# Fitting a helical minibinder to the loops of a fungal lectin domain

The chemical problem at this site was how to seat a helix on a surface made largely of loops, where small nonpolar patches lie among serines and charged side chains. The target was a ricin B lectin domain-containing protein from the Colletotrichum orbiculare species complex, and the binder had 68 residues. All structures and binding effects here were computed and would need experiments to confirm them.

Target sequence: MHFSSVLLAAAALAFSAEATPTGSRRSDPHVLDFRIWSDANCGVGGNNQGNLGVTTITQSQTGVCRPSFSSNPEDLPHVRGIYLNRLTSGCTMTAYTSSGCQGAGTSVGVQQCAEPADSRSIWVSYRVDCPSA

Starting binder: SIREEFFARYPDLRIPYQIAAMLYDFYRSKGLSPEEAIRRARELLRKKLGVSEEGLEAIVRLIRRLTQ

Backbone model:
Amino acid sequence: MHFSSVLLAAAALAFSAEATPTGSRRSDPHVLDFRIWSDANCGVGGNNQGNLGVTTITQSQTGVCRPSFSSNPEDLPHVRGIYLNRLTSGCTMTAYTSSGCQGAGTSVGVQQCAEPADSRSIWVSYRVDCPSA
Amino acid sequence: SIREEFFARYPDLRIPYQIAAMLYDFYRSKGLSPEEAIRRARELLRKKLGVSEEGLEAIVRLIRRLTQ
Repeated sequence: MHFSSVLLAAAALAFSAEATPTGSRRSDPHVLDFRIWSDANCGVGGNNQGNLGVTTITQSQTGVCRPSFSSNPEDLPHVRGIYLNRLTSGCTMTAYTSSGCQGAGTSVGVQQCAEPADSRSIWVSYRVDCPSA
Repeated sequence: SIREEFFARYPDLRIPYQIAAMLYDFYRSKGLSPEEAIRRARELLRKKLGVSEEGLEAIVRLIRRLTQ
């Protein structure tokens, strides 16, 4: 008798339970990630020049104006490029050169470098909007 | 509006002001007092954008008017 197999079946049931998505993933999934750049070409030629870091947004962080692109204030005056890596179907990302998501926004395309229309401007604020879960 | 009067008087300060307002909001969101947020935003404008002392004073006055 191989109750070791029964014990492995209990471990397999634990693996089956682990295969079930966790409540945190169902309740607050990631909806996008983007990288910000100090140049408008989002790292020209594939080098890492001007990389200011990546941000991931979850469902609970949507539907509101986010007032800045970085937690590092030294980088905020230099946010010239946004590269949106991926975006959950039905979600949108809108970027603004104004504070507080005021005025006209720019839709940020997936796997495209978004740059301000005015070369003297920077990206200041943004919002992510998704259908309700 | 107060902003549009400012931009008419100081047309070269539109973009520097927008950056300062964003920095002010950033520092306020971190719990800094209005005056500490202004001080830090002013310093970053000077250091990173090279805004003149006259321009810095004008922007600070506008931020105070709009937030008080």

At the start, the binder's helix 2 laid Ile15, Ile19, Met22, Leu23, Phe26 and Tyr27 across the target, from Arg120 and Ile122 to Pro73 and Leu76. Its helix 3 contributed Leu44, Lys47 and Lys48 around the target's Pro73, Glu74 and His78. Each mutant was compared with the parent sequence, meaning the best design up to that point.

## Helix 2 and its neighbour

With D25P and L44F, the complex was predicted to be far more loosely bound. Binder Asp25 had hydrogen bonded to target Ser99, and Leu44 had rested on target Pro73, but the mutant had no reliable placement. Proline may have disrupted helix 2, or phenylalanine may have crowded the interface; the pair could not be separated.

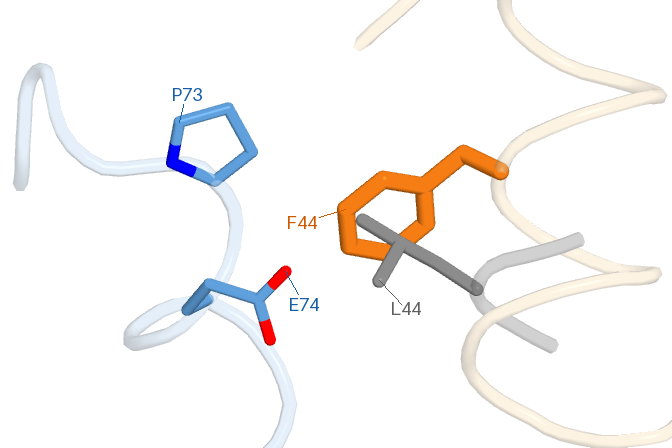
L44F near target Pro73 and Glu74, with the old side chain gray, the new one orange and target residues blue. Dashes in these pictures mark polar contacts in a single prediction; the description keeps to bonds found in a majority of the models.

According to the prediction, the mutant with I19F and F26Y bound much worse than the parent. Binder Ile19 had fitted against target Pro77 and Ile122, and Phe26 against Ser71, Pro73 and Leu76. Both replacements added bulk, and either could have been why no dependable pose emerged.

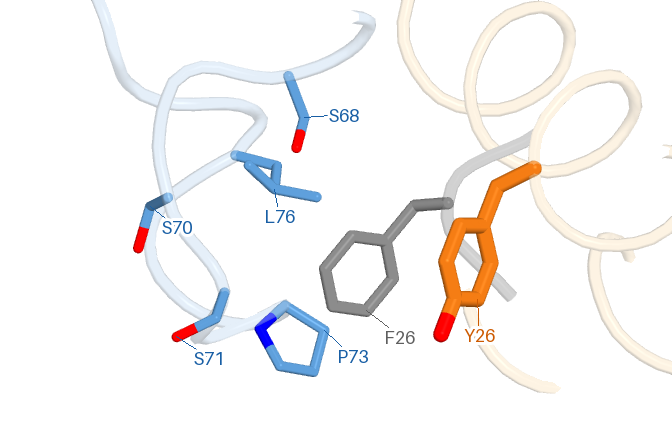
F26Y with target Ser71, Pro73 and Leu76.

## The helix 3 lysines

The computed verdict on K48T was that it stabilized binding, and this mutant became the parent. Binder Lys48 had lain against target Glu74 and His78, forming a salt bridge with the glutamate. Threonine kept only His78, while binder Leu44 gained contact with target Pro77. The shorter side chain may have let helix 3 settle differently.

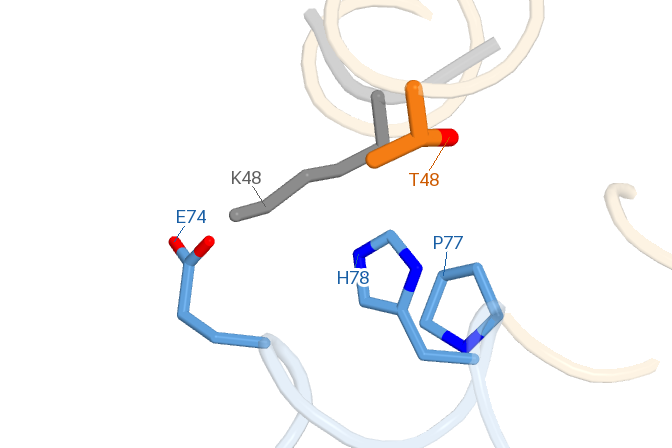
K48T beside target Glu74, Pro77 and His78.

With K47M in place, the binder underperformed the parent in the prediction. Binder Lys47 had formed a salt bridge with target Glu74, whereas methionine found no lasting partner, and binder Leu23 and Leu44 lost target Pro77. With threonine at 48, removing this charge probably left Glu74 poorly matched.

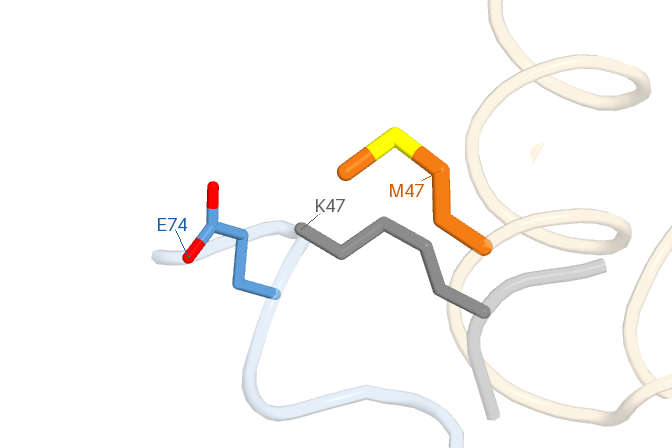
K47M opposite target Glu74.

## The middle of helix 2

The complex bearing D25E was predicted to be about as tight as the parent's. Binder Asp25 by now only grazed target Ser99, and the longer glutamate made no persistent contact. There was apparently little to lose.

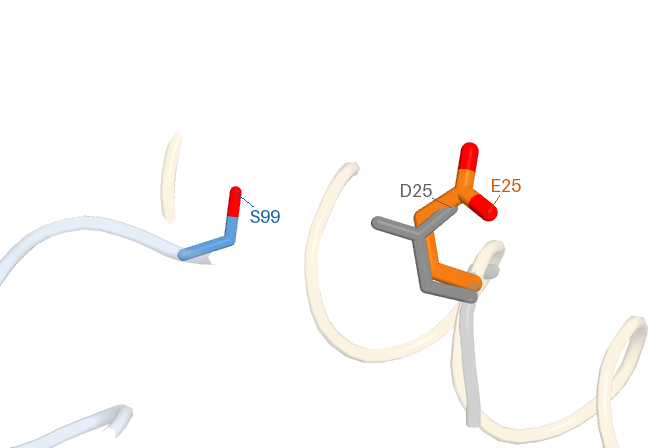
D25E near target Ser99.

With M22I, the modelled complex seemed more loosely bound. Binder Met22 had spanned target Leu76 and Val124, but isoleucine reached only Val124. Both side chains are nonpolar, so methionine's length and flexibility were the likely difference.

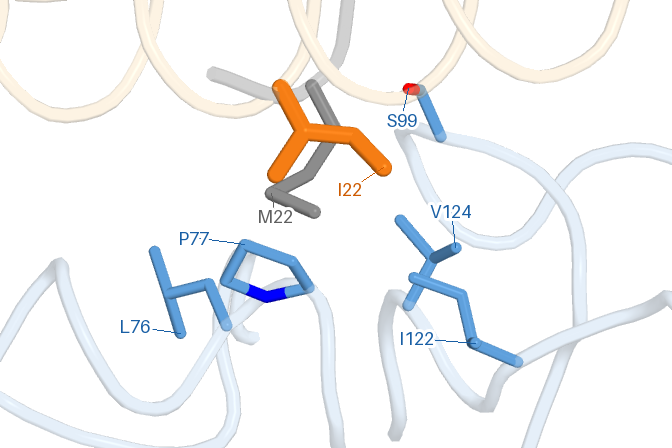
M22I with target Leu76, Ile122 and Val124.

## Helices 3 and 4

The mutant combining T48K and A58E was predicted to bind far better than the parent, and replaced it. Where threonine had touched only target His78, the restored lysine lay along Glu74, Pro77 and His78 and regained its salt bridge. Binder Gln18 now nestled against target Ser98 and hydrogen bonded to Ser99, including its backbone. Binder Leu23 lost target Pro77, and Leu44 lost Glu74.

This sequence differed from the starting binder only by A58E, which suggested that the glutamate mattered. Yet position 58, in helix 4, had no steady target contact before or after, so any effect was presumably indirect.

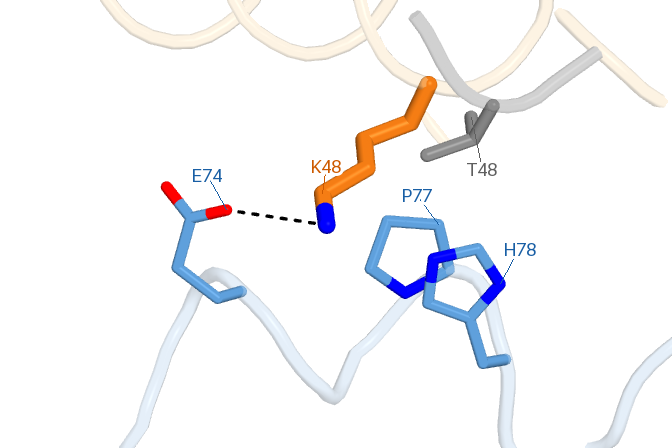
T48K beside target Glu74, Pro77 and His78.

## The binding face of helix 2

F26Q was computed to destabilize binding. Glutamine left the target Ser71, Pro73 and Leu76 patch that the ring had covered and touched Pro67 instead. The binder shifted, and its Gln18 lost target Ser98 and Ser99. Binder Arg14 gained a salt bridge to target Asp118 but also pressed against the like-charged Arg120. The ring appeared to help fix the pose.

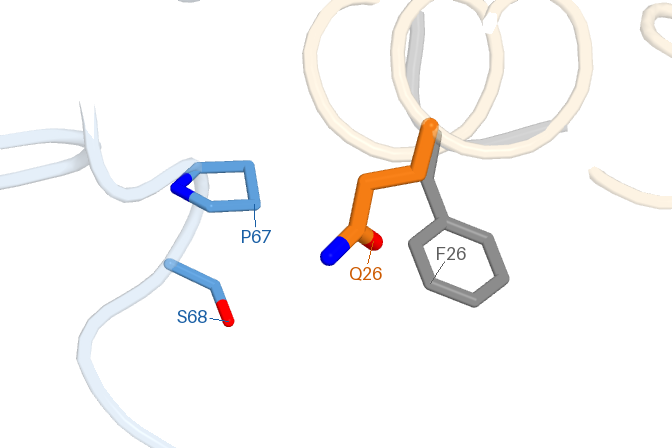
F26Q near target Pro67 and Ser68, with the old binder laid onto the new pose.

Carrying Q18I and F26Y, the binder fell far short of the parent in the prediction and could not be placed with confidence. Isoleucine's side chain could not supply the hydrogen bonds of binder Gln18 to target Ser99, and tyrosine added a hydroxyl to the ring facing target Pro73 and Leu76. Their separate costs were unresolved.

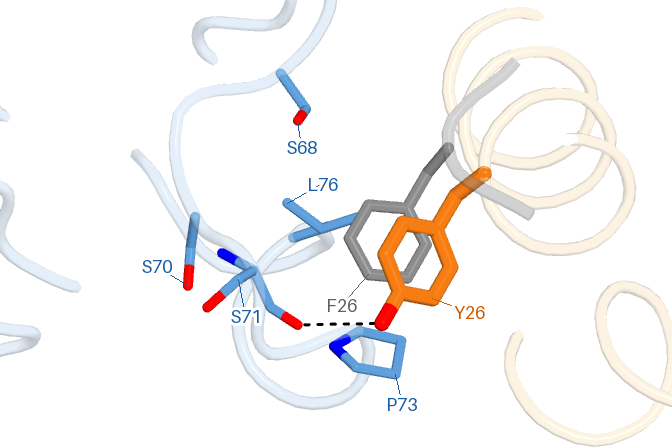
F26Y with target Ser71, Pro73 and Leu76.

The complex bearing M22A was expected to be much looser than the parent's. Binder Met22 had touched target Ser68, Leu76 and Val124, and alanine retained only Val124. Binder Leu23 picked up target Pro73, but Gln18 lost its hold on Ser98 and Ser99. As with isoleucine, a shorter side chain seemed unable to fill the space.

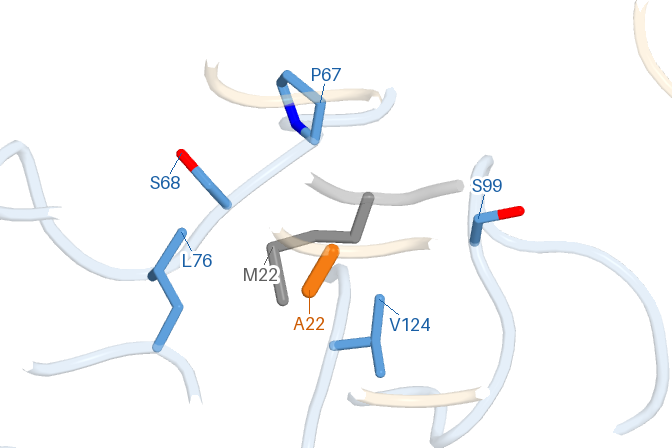
M22A with target Ser68, Leu76 and Val124.

With D25Y, the modelled complex seemed far more loosely bound. Binder Asp25 had just brushed target Pro67, whereas tyrosine settled against Ser99, and binder Gln18 lost its contacts with Ser98 and Ser99. The large ring probably displaced a more useful polar interaction.

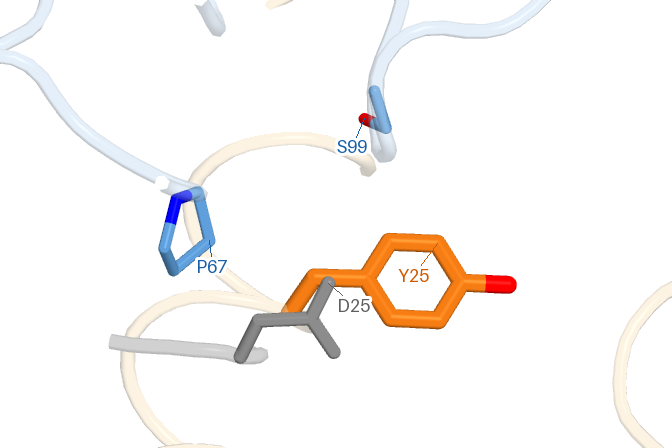
D25Y near target Pro67 and Ser99.

According to the prediction, the I15M mutant bound better than the parent, and it was carried forward. Binder Ile15 had leaned on target Arg120, while methionine lay against Ser121 and Ile122. Its unbranched chain may have reached a better nonpolar partner in Ile122.

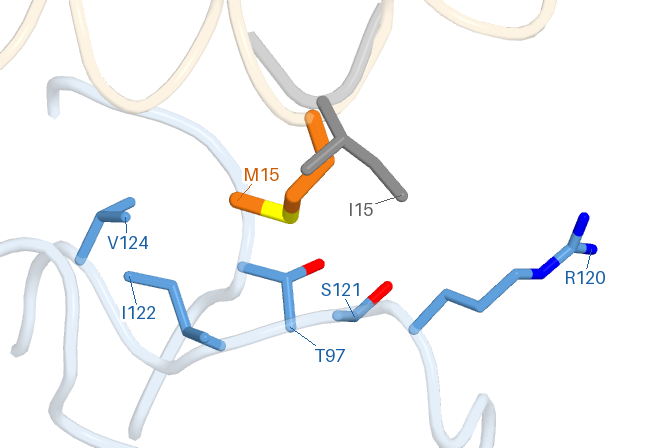
I15M with target Arg120, Ser121 and Ile122.

## The edges of the interface

Together, R3D and A21G were computed to be strongly destabilizing for binding. Binder Arg3, in helix 1, had skimmed target Gln102, and Ala21 had skimmed Ser99; neither replacement kept a steady contact. The pose moved and binder Gln18 lost target Ser98 and Ser99, although Leu23 gained Pro77 and Leu44 gained Glu74. The charge reversal, or glycine loosening helix 2, could have been responsible.

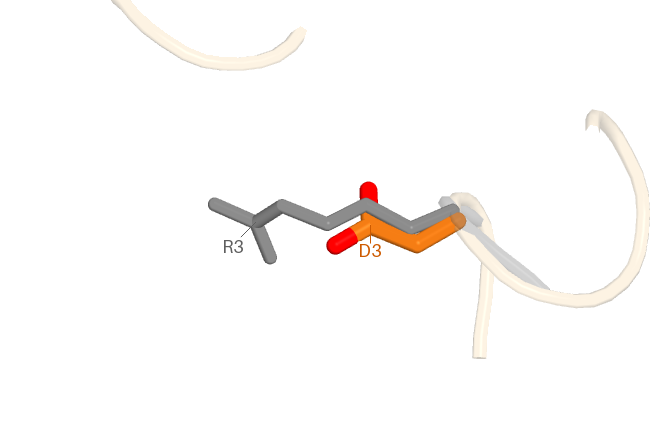
R3D, with the old binder laid onto the new pose and no target residue close enough to draw.

## Around the target's Pro73 and Glu74

With F26P in place, the binder was predicted to underperform the parent by a wide margin. No trustworthy pose remained. Proline removed the ring that had covered target Ser71, Pro73 and Leu76 and, lacking a backbone NH, probably distorted helix 2 as well.

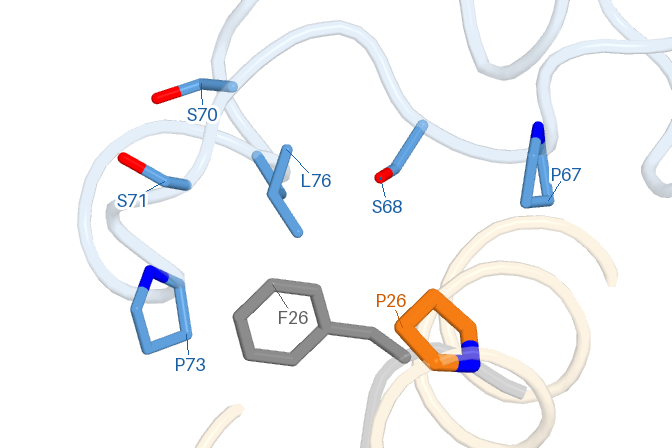
F26P near target Ser71, Pro73 and Leu76, with the mutant laid onto the earlier design's pose.

The complex bearing K48Q was predicted to differ little in tightness from the parent's, which was retained. Glutamine gave up the lysine's salt bridge to target Glu74 and its contact with Pro77, but hydrogen bonded to Glu74 and His78 and still lay against His78. Neutral polar contacts apparently compensated for the charge.

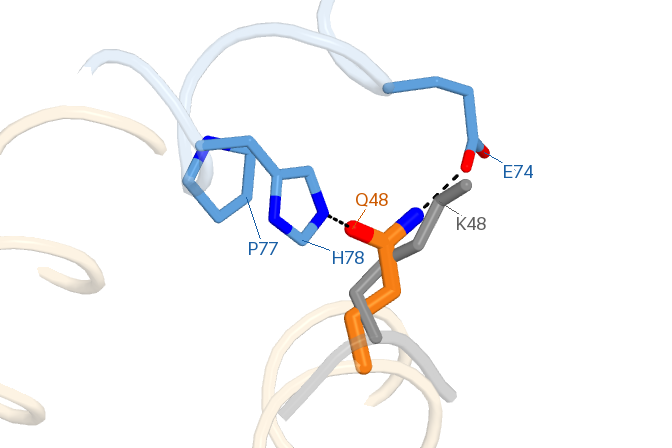
K48Q beside target Glu74, Pro77 and His78.

With Y27L, the computed complex seemed much more loosely bound. Binder Tyr27 had rested on target Pro73, and the leucine mutant had no well-defined position. Aromatic rings pack well against proline, and leucine probably could not offer the same broad face.

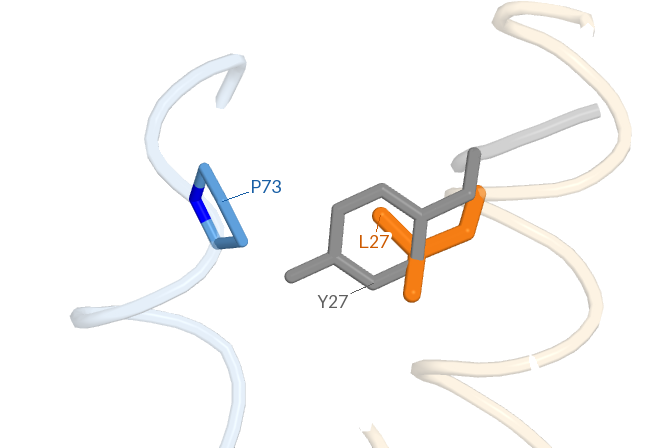
Y27L opposite target Pro73.

The F26L mutant was predicted to bind far worse than the parent, and its placement was uncertain. Leucine kept the nonpolar character of binder Phe26 but not its flat ring. Hydrophobicity alone thus seemed insufficient for target Ser71, Pro73 and Leu76.

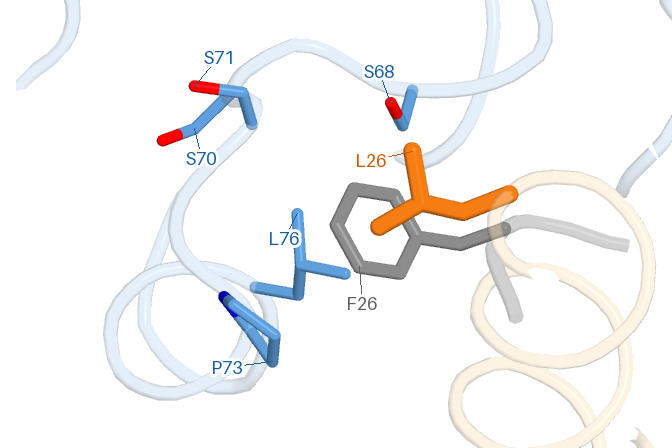
F26L with target Ser71, Pro73 and Leu76.

For F26Y alone, the computed verdict was strongly destabilizing. Tyrosine kept the contacts with target Ser71, Pro73 and Leu76 and added a hydrogen bond to the Ser71 backbone, so the contacts did not explain the loss. The hydroxyl may have been costly to bury or accommodate. This replacement could have sufficed to spoil both earlier pairs that included it.

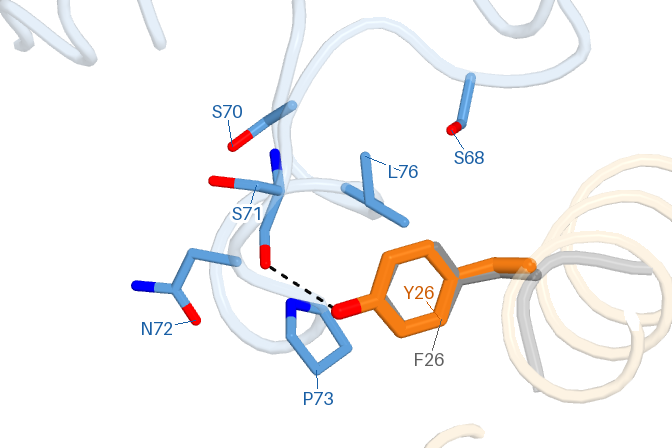
F26Y with target Ser71, Asn72, Pro73 and Leu76.

With F26Q and L44N, the binder fell far behind the parent in the prediction, and no credible pose was found. Binder Phe26 and Leu44 had both touched target Pro73, with Leu44 also reaching Pro77. Polar amides probably suited this nonpolar surface poorly. F26Q had already been unfavorable on an earlier parent, and L44N was never tested alone.

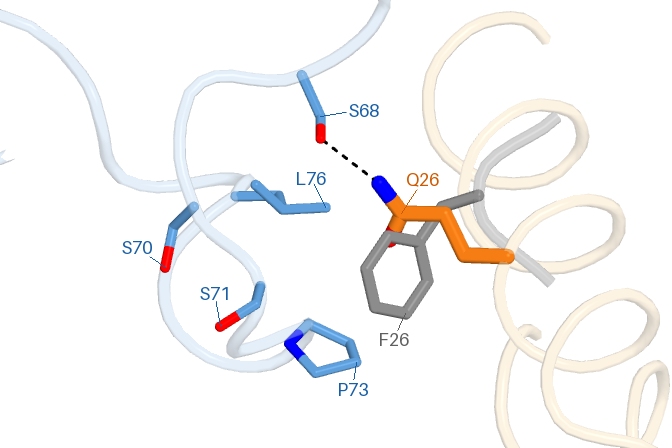
F26Q with target Ser71, Pro73 and Leu76.

## What the site favored

The best design carried I15M and A58E, with lysine restored at 48, and was predicted to bind far better than the starting binder.

Final binder: SIREEFFARYPDLRMPYQIAAMLYDFYRSKGLSPEEAIRRARELLRKKLGVSEEGLEEIVRLIRRLTQ

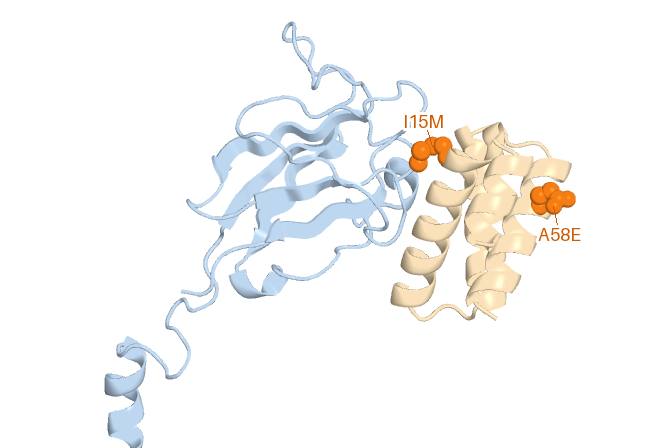
The final complex, with the target pale blue, the binder pale orange and side chains that differ from the start as orange spheres.

The predictions favored a nonpolar stripe of closely matched shapes along binder helix 2. Position 26 needed phenylalanine over target Ser71, Pro73 and Leu76, since every alternative tried fared worse. Tyr27 was preferred to leucine against target Pro73, and Met22 supplied the reach to span Leu76 and Val124. Methionine was favored at 15, beside target Ile122. Binder Ile19, Leu23 and Leu44 completed the packing, though none was varied alone.

At the polar edges, binder Gln18 hydrogen bonded to target Ser99 in the best designs, and several poorer mutants lost that contact. Position 48 accepted lysine or glutamine opposite target Glu74 and His78, and threonine improved on lysine in the starting binder. In that threonine background, Lys47 was preferred to methionine. Glu58 was worth keeping, although its role remained unexplained.

The predictions argued against shortening binder residue 22, giving up either aromatic ring on target Pro73, or placing a bulky ring at 25, where aspartate and glutamate both served. Proline or glycine in helix 2 appeared only in much poorer mutants, though mostly alongside other replacements. An added hydrogen bond or salt bridge did not make up for altering Phe26.